# Designing a minibinder against a CBS domain protein

The target, a CBS domain-containing protein from Actinomycetes (possibly one domain of it): MSAAAPTVAEVMLRRPTRHTADITVGAARAALEESPKFHLLLLVHDGVLVGTLDDGDLAAHADEASPARDLASRDGRTVGPAAPADPVRQDMRTTGIRRLAVVDEGMRLLGLLCLTASGSGFCTDDGVDEMRRARRSD

The starting binder, 92 residues long: SLIERVRALVSSDRPLSQEDIVDDLFQIVLRYYRREVAEAGDAAGRRVYRAIEEAAREVKKRLGLSEENYRLFMKIVRRFARREAARRRRRR

Computed backbone of the complex, before any changes:
């Protein structure tokens, strides 16, 4: 009768930036400084999400040459692709979480759920791509 | 109307930076533009552009978007509209 509510898979970014699992603390900090809109770095090995890093994780006092993976966490930063998107959106608004890695049961990275700043919806690959293109110098 | 579509954004209680406002508004505008042109074709382009300009001015007034970021937003919209028009001319 009515259309089913969208799932996380239907609203996620499908081409999130990924980082190698052996990234250093210094490189991870630089990545977040260069692209503040990331909010969350995704550490991936052979397609599997092995860790995530946010500003808080990288604020710890650590040698910049040391592995950033030692500071990384997956706890509370993942969601399954089949979950209904709107309850997840509401939880993200309530908890202040702007990004969730979308993973399958084997922790393979499928995408990135990206809450808009207003919290009213999610960023799409098309919208992100068009904004990036439009900001480019001619 | 596009004003109705931006209602959630302008009614937000959350603190929004200038960049946040531009990015969120563009997501709304992109969907609006594509829907309007899909229904009415390229002939709607001037009307749709004017509607976007009006909505952006309302967002500027209601959320305090700076003049600099308003102009940036409209530049992004113009570039997007040109790319969309070129893409439609190539499609079969």
């Amino acid at each position: 009768m009515s259309a089913a509510a969208p799932t996380v898979a239907e609203v996620m970014l499908r081409r999130p930036t990924r980082h190698t699992a052996d990234i250093t603390v210094g490189a991870a900090r630089a990545a977040l400084e260069e692209s503040p809109k990331f909010h969350l770095l995704l550490l991936v090995h052979d397609g599997v999400l092995v860790g995530t890093l946010d500003d808080g994780d990288l604020a710890a006092h650590a040698d910049e040459a040391s592995p950033a993976r030692d500071l990384a966490s997956r706890d509370g930063r993942t969601v399954g692709p089949a979950a209904p998107a709107d309850p997840v959106r509401q939880d993200m608004r309530t908890t202040g979480i702007r990004r969730l890695a979308v993973v399958d049961e084997g922790m393979r990275l499928l995408g990135l759920l990206c809450l808009t700043a207003s919290g009213s919806g999610f960023c799409t690959d098309d919208g992100v791509d068009e904004m990036r293109r439009a900001r480019r110098s001619d | 109307s596009l004003i109705e579509r931006v209602r959630a954004l302008v009614s937000s209680d959350r603190p929004l930076s200038q960049e946040d406002i531009v990015d969120d508004l563009f997501q709304i505008v992109l969907r609006y533009y594509r829907r309007e042109v899909a229904e009415a074709g390229d002939a709607a382009g001037r009307r749709v552009y004017r509607a976007i300009e009006e909505a952006a001015r309302e967002v500027k007034k209601r959320l305090g978007l700076s003049e600099e970021n308003y102009r940036l937003f409209m530049k992004i919209v113009r570039r997007f509209a040109r790319r969309e028009a070129a893409r439609r001319r190539r499609r079969r």

The site on the target includes a loop running through T116, A117, S118, S120 and C123, and the helix that follows, bearing D126, E130, M131 and R135. The target's K37 and R89 also border it. The binder approaches mainly with helices 2 and 4 and the loop before helix 2.

All structures and outcomes here come from computation, and none from experiment. Each mutant is built on the current lead, the best design so far, and compared with it.

## The acidic patch at D126 and E130

Q: What happens when the starting binder takes R34K in helix 2 and K61R in helix 3?

A: Predicted affinity is essentially unchanged, so the starting design remains the current lead. Lysine keeps the salt bridge that the binder's R34 makes with the target's D126, suggesting that either positive side chain serves. Position 61 has no stable contact with the target in either form.

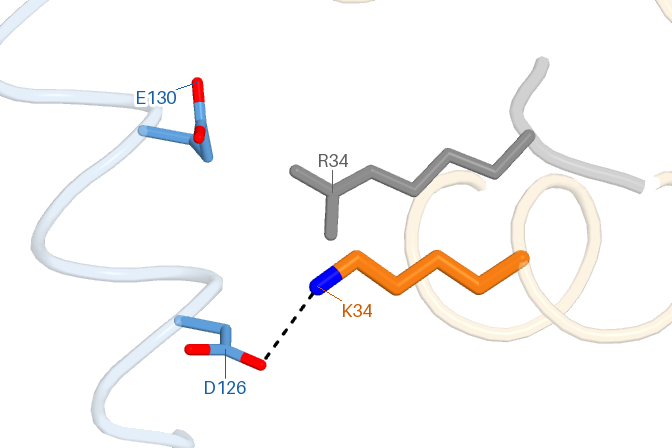
R34K beside the target's D126 and E130, with the old side chain in gray, the new one in orange and target residues in blue. Only one of the repeated predictions is pictured each time, with dashes for its possible hydrogen bonds; the description keeps to bonds found in a majority of the models.

Q: What about F80K and R83E, both in helix 4?

A: The pair is computed to be highly unfavorable, and the model cannot place the mutant reliably. In the current lead, F80 rests against the target's E130 while R83 forms a salt bridge with it. Removing the ring and setting acid against acid could each be costly.

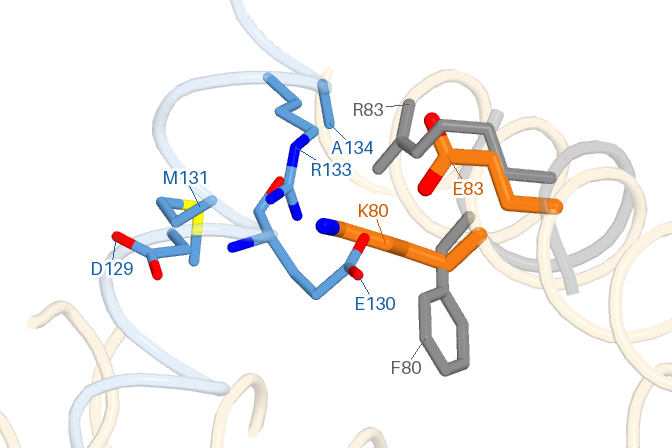
R83E and F80K laid onto the current lead's pose, near the target's E130, R133 and A134.

Q: How do D23I in helix 2 and R83M fare together?

A: This mutant scores far below the current lead, with no dependable bound structure. The binder's D23 normally pairs with the target's K37 and R135, and R83 with the target's E130. Hydrophobic replacements can form none of these salt bridges, which probably explains the loss.

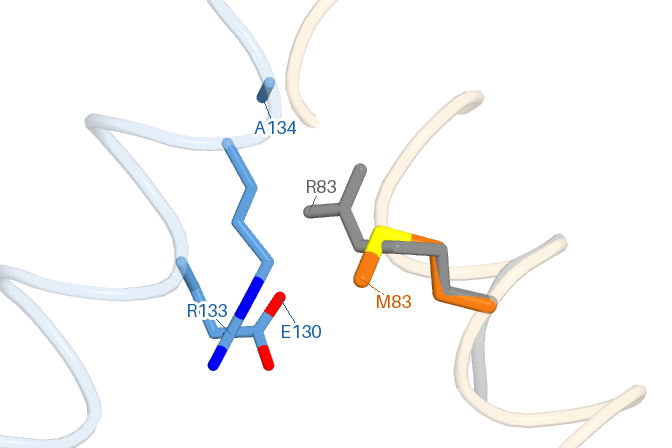
R83M laid onto the current lead's pose, near the target's E130, R133 and A134.

Q: Suppose we combine R14T, in the loop before helix 2, with F80I?

A: Predicted affinity is lower, and the binding geometry is uncertain. Threonine removes a positive charge from beside the target's R93, which might seem helpful. Isoleucine, though hydrophobic, may not cover the target's E130 as the flat ring of F80 does. Neither substitution is kept.

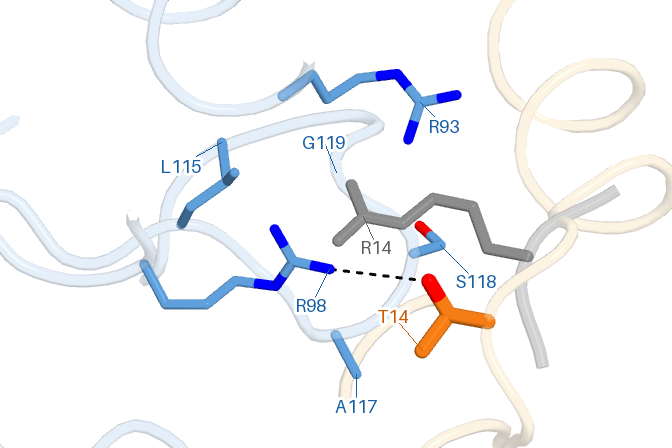
R14T near the target's R93, A117 and S118.

## Helix 2 and the residues leading into it

Q: What do A8E in helix 1 and F26L in helix 2 do?

A: They are predicted to strengthen binding, and this mutant becomes the current lead. A8 only grazes the target's S120, whereas E8 also brushes the target's oppositely charged R89. L26 still packs against the target's M131 but gives up the contact F26 has with E130. Elsewhere, the binder's I76 leaves M131 and its R5 approaches R89. Better charge matching or an easier fit may help, but these mixed changes do not clearly explain the gain.

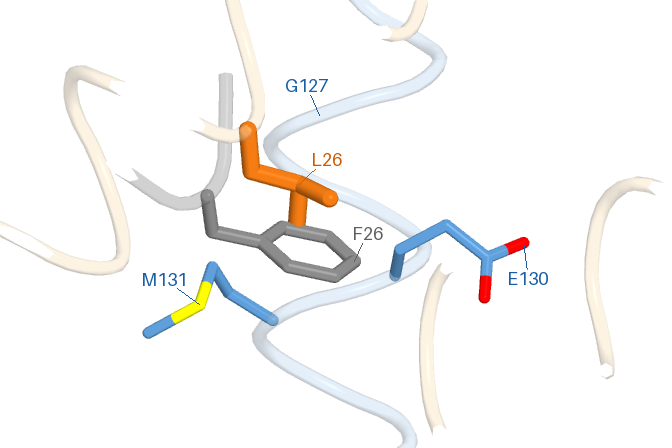
F26L beside the target's G127, E130 and M131.

Q: How does the model respond to R14L with Q27E?

A: The mutant scores below the current lead and has no well-defined placement. R14 now hydrogen-bonds to the backbone of the target's R93 and A117, which a leucine side chain cannot do. Q27 packs among the target's T116, C123 and G127 and hydrogen-bonds to T124. Glutamate has nearly the same shape, but it loses a hydrogen-bond donor and brings a charge into a snug site, a plausible cause.

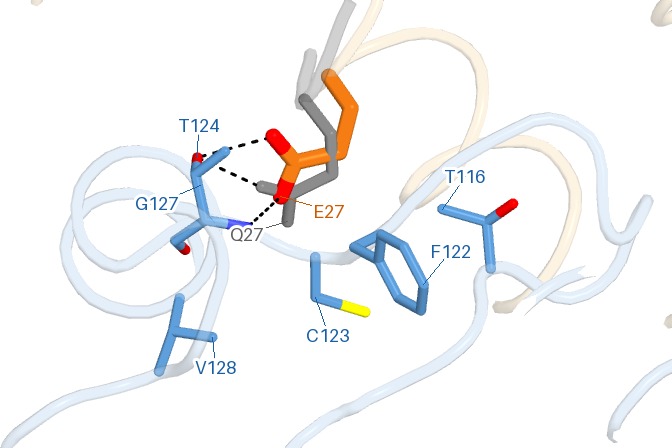
Q27E among the target's T116, C123, T124 and G127.

Q: And R34Y together with F80K?

A: By the model, this mutant is much less likely to bind, and its position on the target is unresolved. Tyrosine cannot keep R34's salt bridge with the target's D126, and lysine replaces a ring lying against the target's D126 and E130. Lysine might seem a natural partner for those acids, yet both mutants carrying F80K fare very poorly, hinting that packing matters more there.

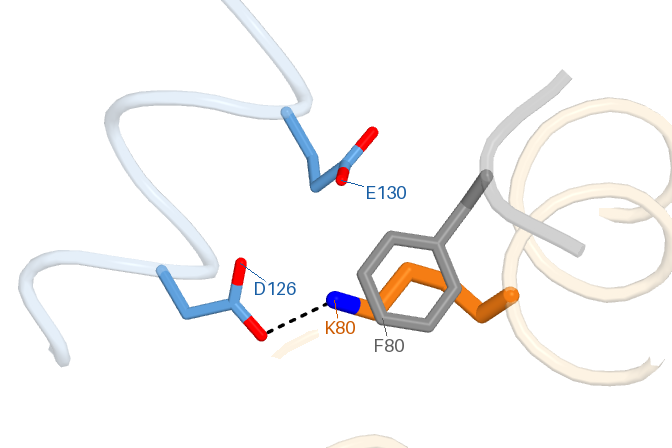
F80K beside the target's D126 and E130.

Q: What comes of R14V with E39R, in helix 2?

A: The combination is computed to be favorable and becomes the current lead. V14 makes only glancing contact with the target's A117. It loses arginine's backbone hydrogen bonds and packing on the target's S118, but also its likely repulsion from R93. Position 39 stays clear of the target before and after. Threonine and leucine at 14 remove the same charge in mutants that score lower, so charge relief cannot be the whole story; their partner substitutions may account for the difference.

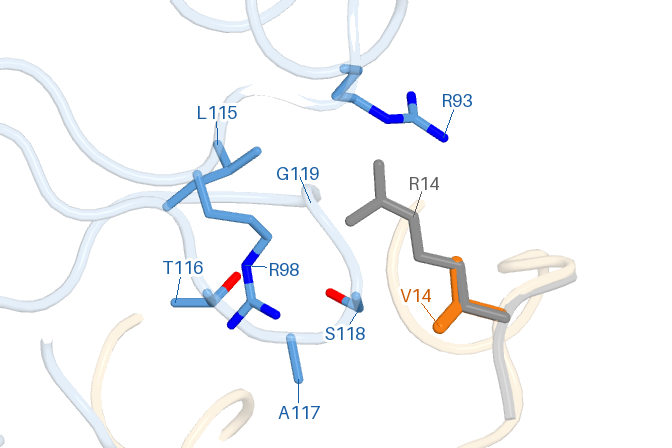
R14V near the target's R93, A117 and S118.

Q: Consider S12H, in the loop after helix 1, with R34Q. What follows?

A: Predicted affinity is much lower, and the current lead stands. H12 packs against the target's S118, which serine only skims, while Q34 trades the salt bridge with the target's D126 for a hydrogen bond. Since lysine is tolerated at 34 and both mutants with a neutral residue there fall sharply, the lost charge is the likelier cause, though histidine may contribute.

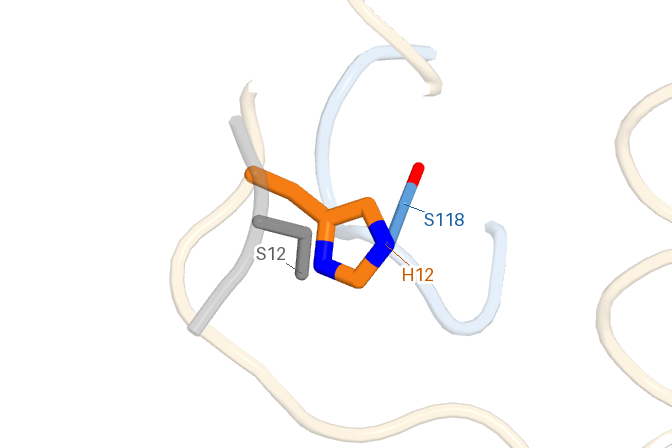
S12H beside the target's S118.

## The basic rim and the T116 to S120 loop

Q: What is the effect of R5H in helix 1 with E19Q and V22L in helix 2?

A: The trio is predicted to weaken binding and is set aside. L22 packs more fully on the target's M131 than valine does. However, Q19 loses glutamate's salt bridge to the target's R135, H5 loses arginine's hydrogen bond to the target's S120 backbone, and the binder's D24 stops packing on S118. These losses apparently outweigh both the added packing and the removal of R5's charge from beside the target's R89.

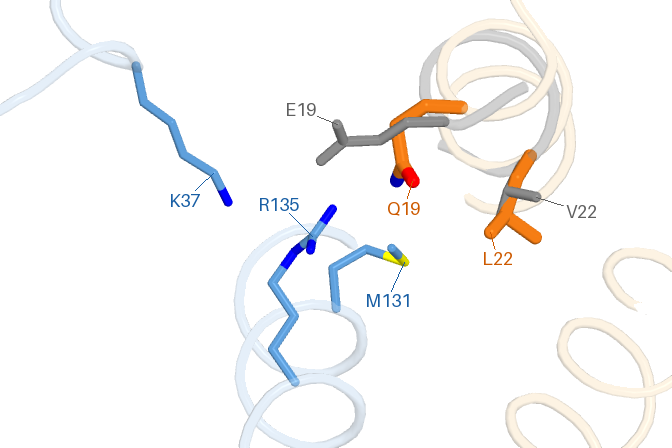
E19Q and V22L near the target's K37, M131 and R135.

Q: Where does D24S in helix 2, paired with R83K, leave us?

A: It scores far below the current lead, and no trustworthy complex emerges. The binder's D24 hydrogen-bonds to the backbone of the target's A117 and S118 and to the S118 side chain, a network that serine is probably too short to maintain. Lysine keeps the charge at 83 but may not reproduce arginine's salt bridge with the target's E130 or its packing on R133.

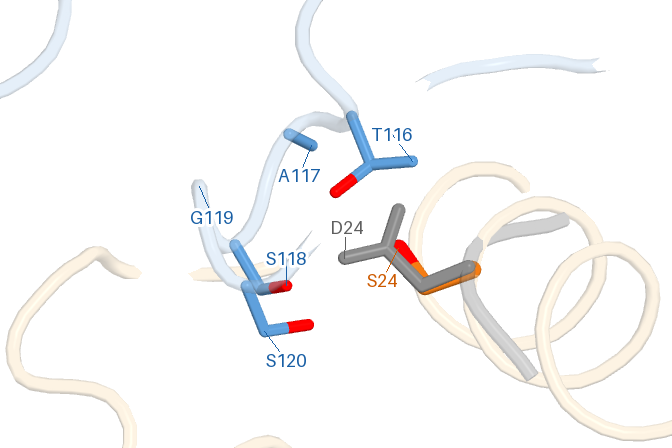
D24S beside the target's loop from T116 to S120.

Q: How about D24Q with L30Y, also in helix 2?

A: These substitutions are computed to be strongly unfavorable, again without a settled binding geometry. Glutamine is longer than aspartate and neutral, so it may fit the target's A117 and S118 backbone poorly. Tyrosine may crowd the space where L30 meets the target's D126 and E130. Both D24 mutants are consistent with a need for a short, charged hydrogen-bond acceptor, though neither tests it alone.

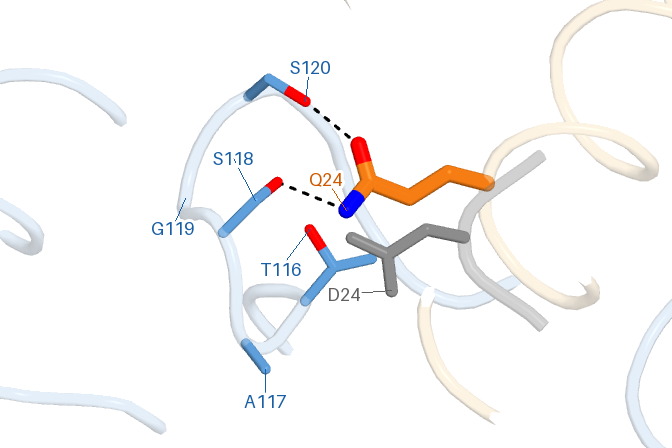
D24Q beside the target's loop from T116 to S120.

Q: What if two asparagines go in, as E19N and V22N?

A: The mutant is far less likely to bind, by the model, which finds no convincing placement. Like glutamine, asparagine at 19 cannot form a salt bridge with the target's R135. N22 also puts a polar group where valine lightly touches the target's hydrophobic M131, which may deepen the loss.

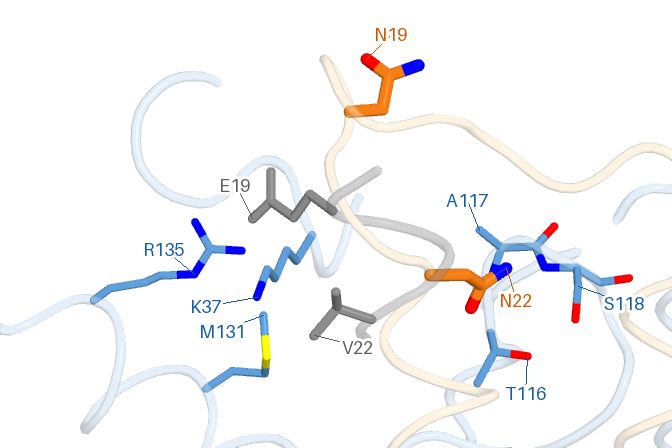
E19N and V22N laid onto the current lead's pose, near the target's K37, M131 and R135.

Q: And two valines, E8V and L16V, the latter in the loop before helix 2?

A: Predicted affinity drops steeply, and the bound arrangement is unclear. In the current lead, E8 forms a salt bridge with the target's R89 and packs on S120, while L16 lies against the target's A117 and S118. Valine removes the charge at 8 and shortens the reach at 16, and either could matter.

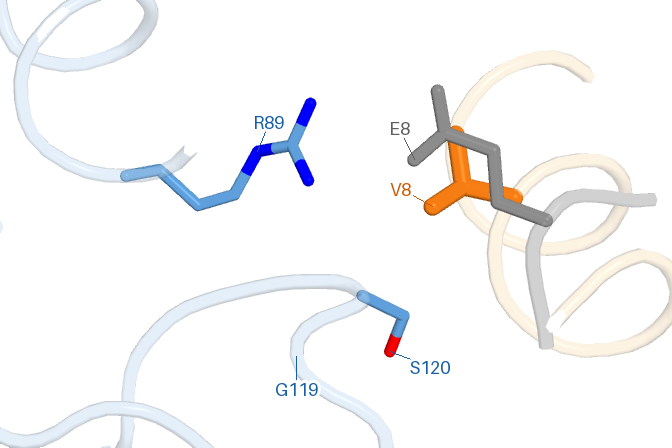
E8V near the target's R89 and S120.

Q: What results from E8D with R31M in helix 2?

A: The pair is predicted to weaken binding, so the current lead is retained. D8 keeps both the salt bridge with the target's R89 and the packing on S120. M31 merely brushes the target's V11 and T124, whereas R31 packs on V11. That points tentatively to position 31, although the shorter acid may also have poorer geometry.

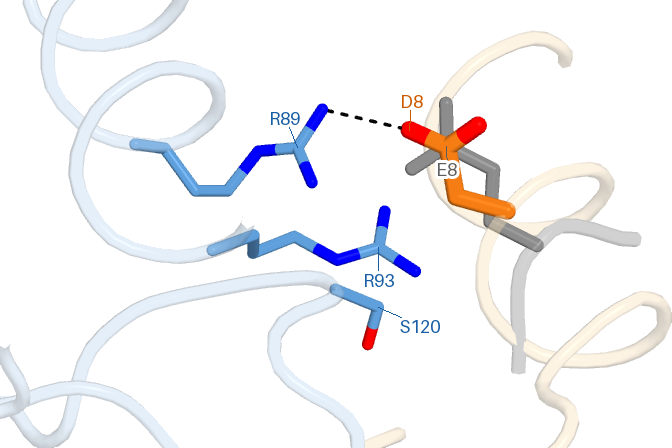
E8D near the target's R89, R93 and S120.

## The middle of helix 2

Q: What do the neighboring substitutions L26V and Q27H bring?

A: This mutant scores above the current lead and replaces it. H27 preserves glutamine's packing and its hydrogen bonds to the target's T124, and adds packing on T124 and V128. V26 touches the target's G127 as well as M131. The binder's R31 gains a hydrogen bond to the target's F122 backbone and packs on T124, while R34 loses its packing on D126. A ring that fills more space yet still hydrogen-bonds is a plausible source of the gain, though valine may share the credit.

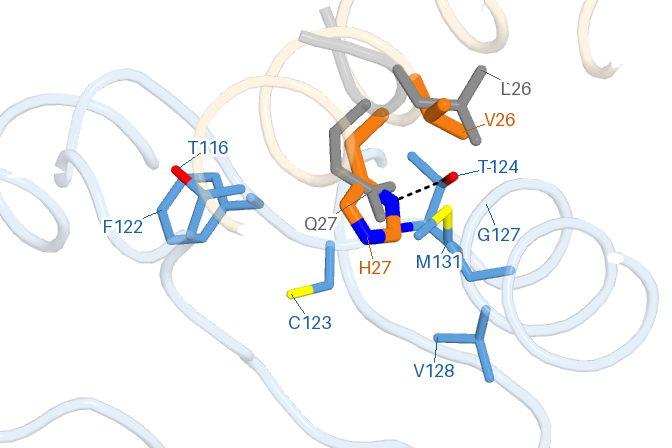
Q27H and L26V among the target's T116, T124, G127, V128 and M131.

Q: What happens with D23E, V26L and L30I?

A: Predicted affinity is higher, and all three substitutions are kept. D23 in the preceding lead only packs on the target's M131, while the longer E23 also forms salt bridges with K37 and R135. The binder's D20 gains a salt bridge to K37 too. L26 touches the same residues as valine, and I30 stays on the target's D126 but leaves E130. The binder's R31 adds packing on the target's F122, its D24 loses packing on S118, and its E84 nears the like-charged D126. The new salt bridges are the most evident explanation.

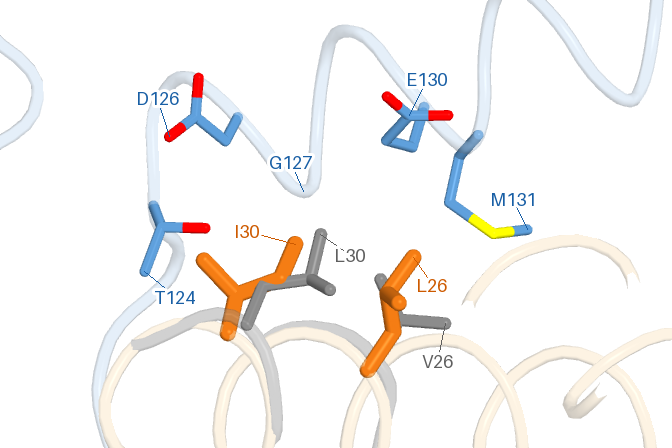
L30I and V26L near the target's D126, G127, E130 and M131.

## The resulting interface

That mutant is the best design overall. It carries A8E, R14V, D23E, F26L, Q27H, L30I and E39R, has a confidently modelled interface, and is predicted to bind far more strongly than the starting design.

Its sequence: SLIERVRELVSSDVPLSQEDIVEDLLHIVIRYYRREVARAGDAAGRRVYRAIEEAAREVKKRLGLSEENYRLFMKIVRRFARREAARRRRRR

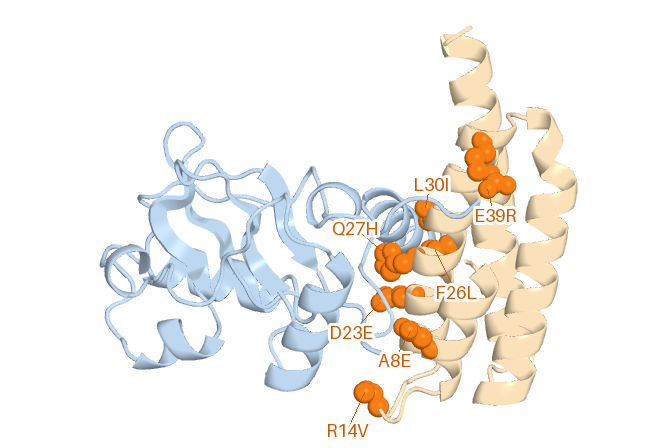
The whole final complex, with the target in pale blue, the binder in pale orange and side chains that differ from the start as orange spheres.

Q: What does this target want from a binder?

A: Because substitutions come in groups, each preference is an inference. The predictions favor matched charges around the site: binder acids at 8, 19, 20 and 23 facing the target's R89, R135 and K37, arginine or lysine at 34 facing its D126, and arginine at 83 facing its E130.

Within that border, they favor aspartate at 24 to grip the target's A117 and S118 backbone, histidine at 27 to pack and hydrogen-bond at T124, and arginine at 31 to reach F122. Aliphatic side chains suit binder positions 16, 22, 26 and 30, with leucine preferred at 16, and phenylalanine suits 80.

The predictions argue against neutralizing or reversing the paired charges, replacing D24, F80 or R83, and introducing an acid at 27, a polar residue at 22 or a bulky ring at 30.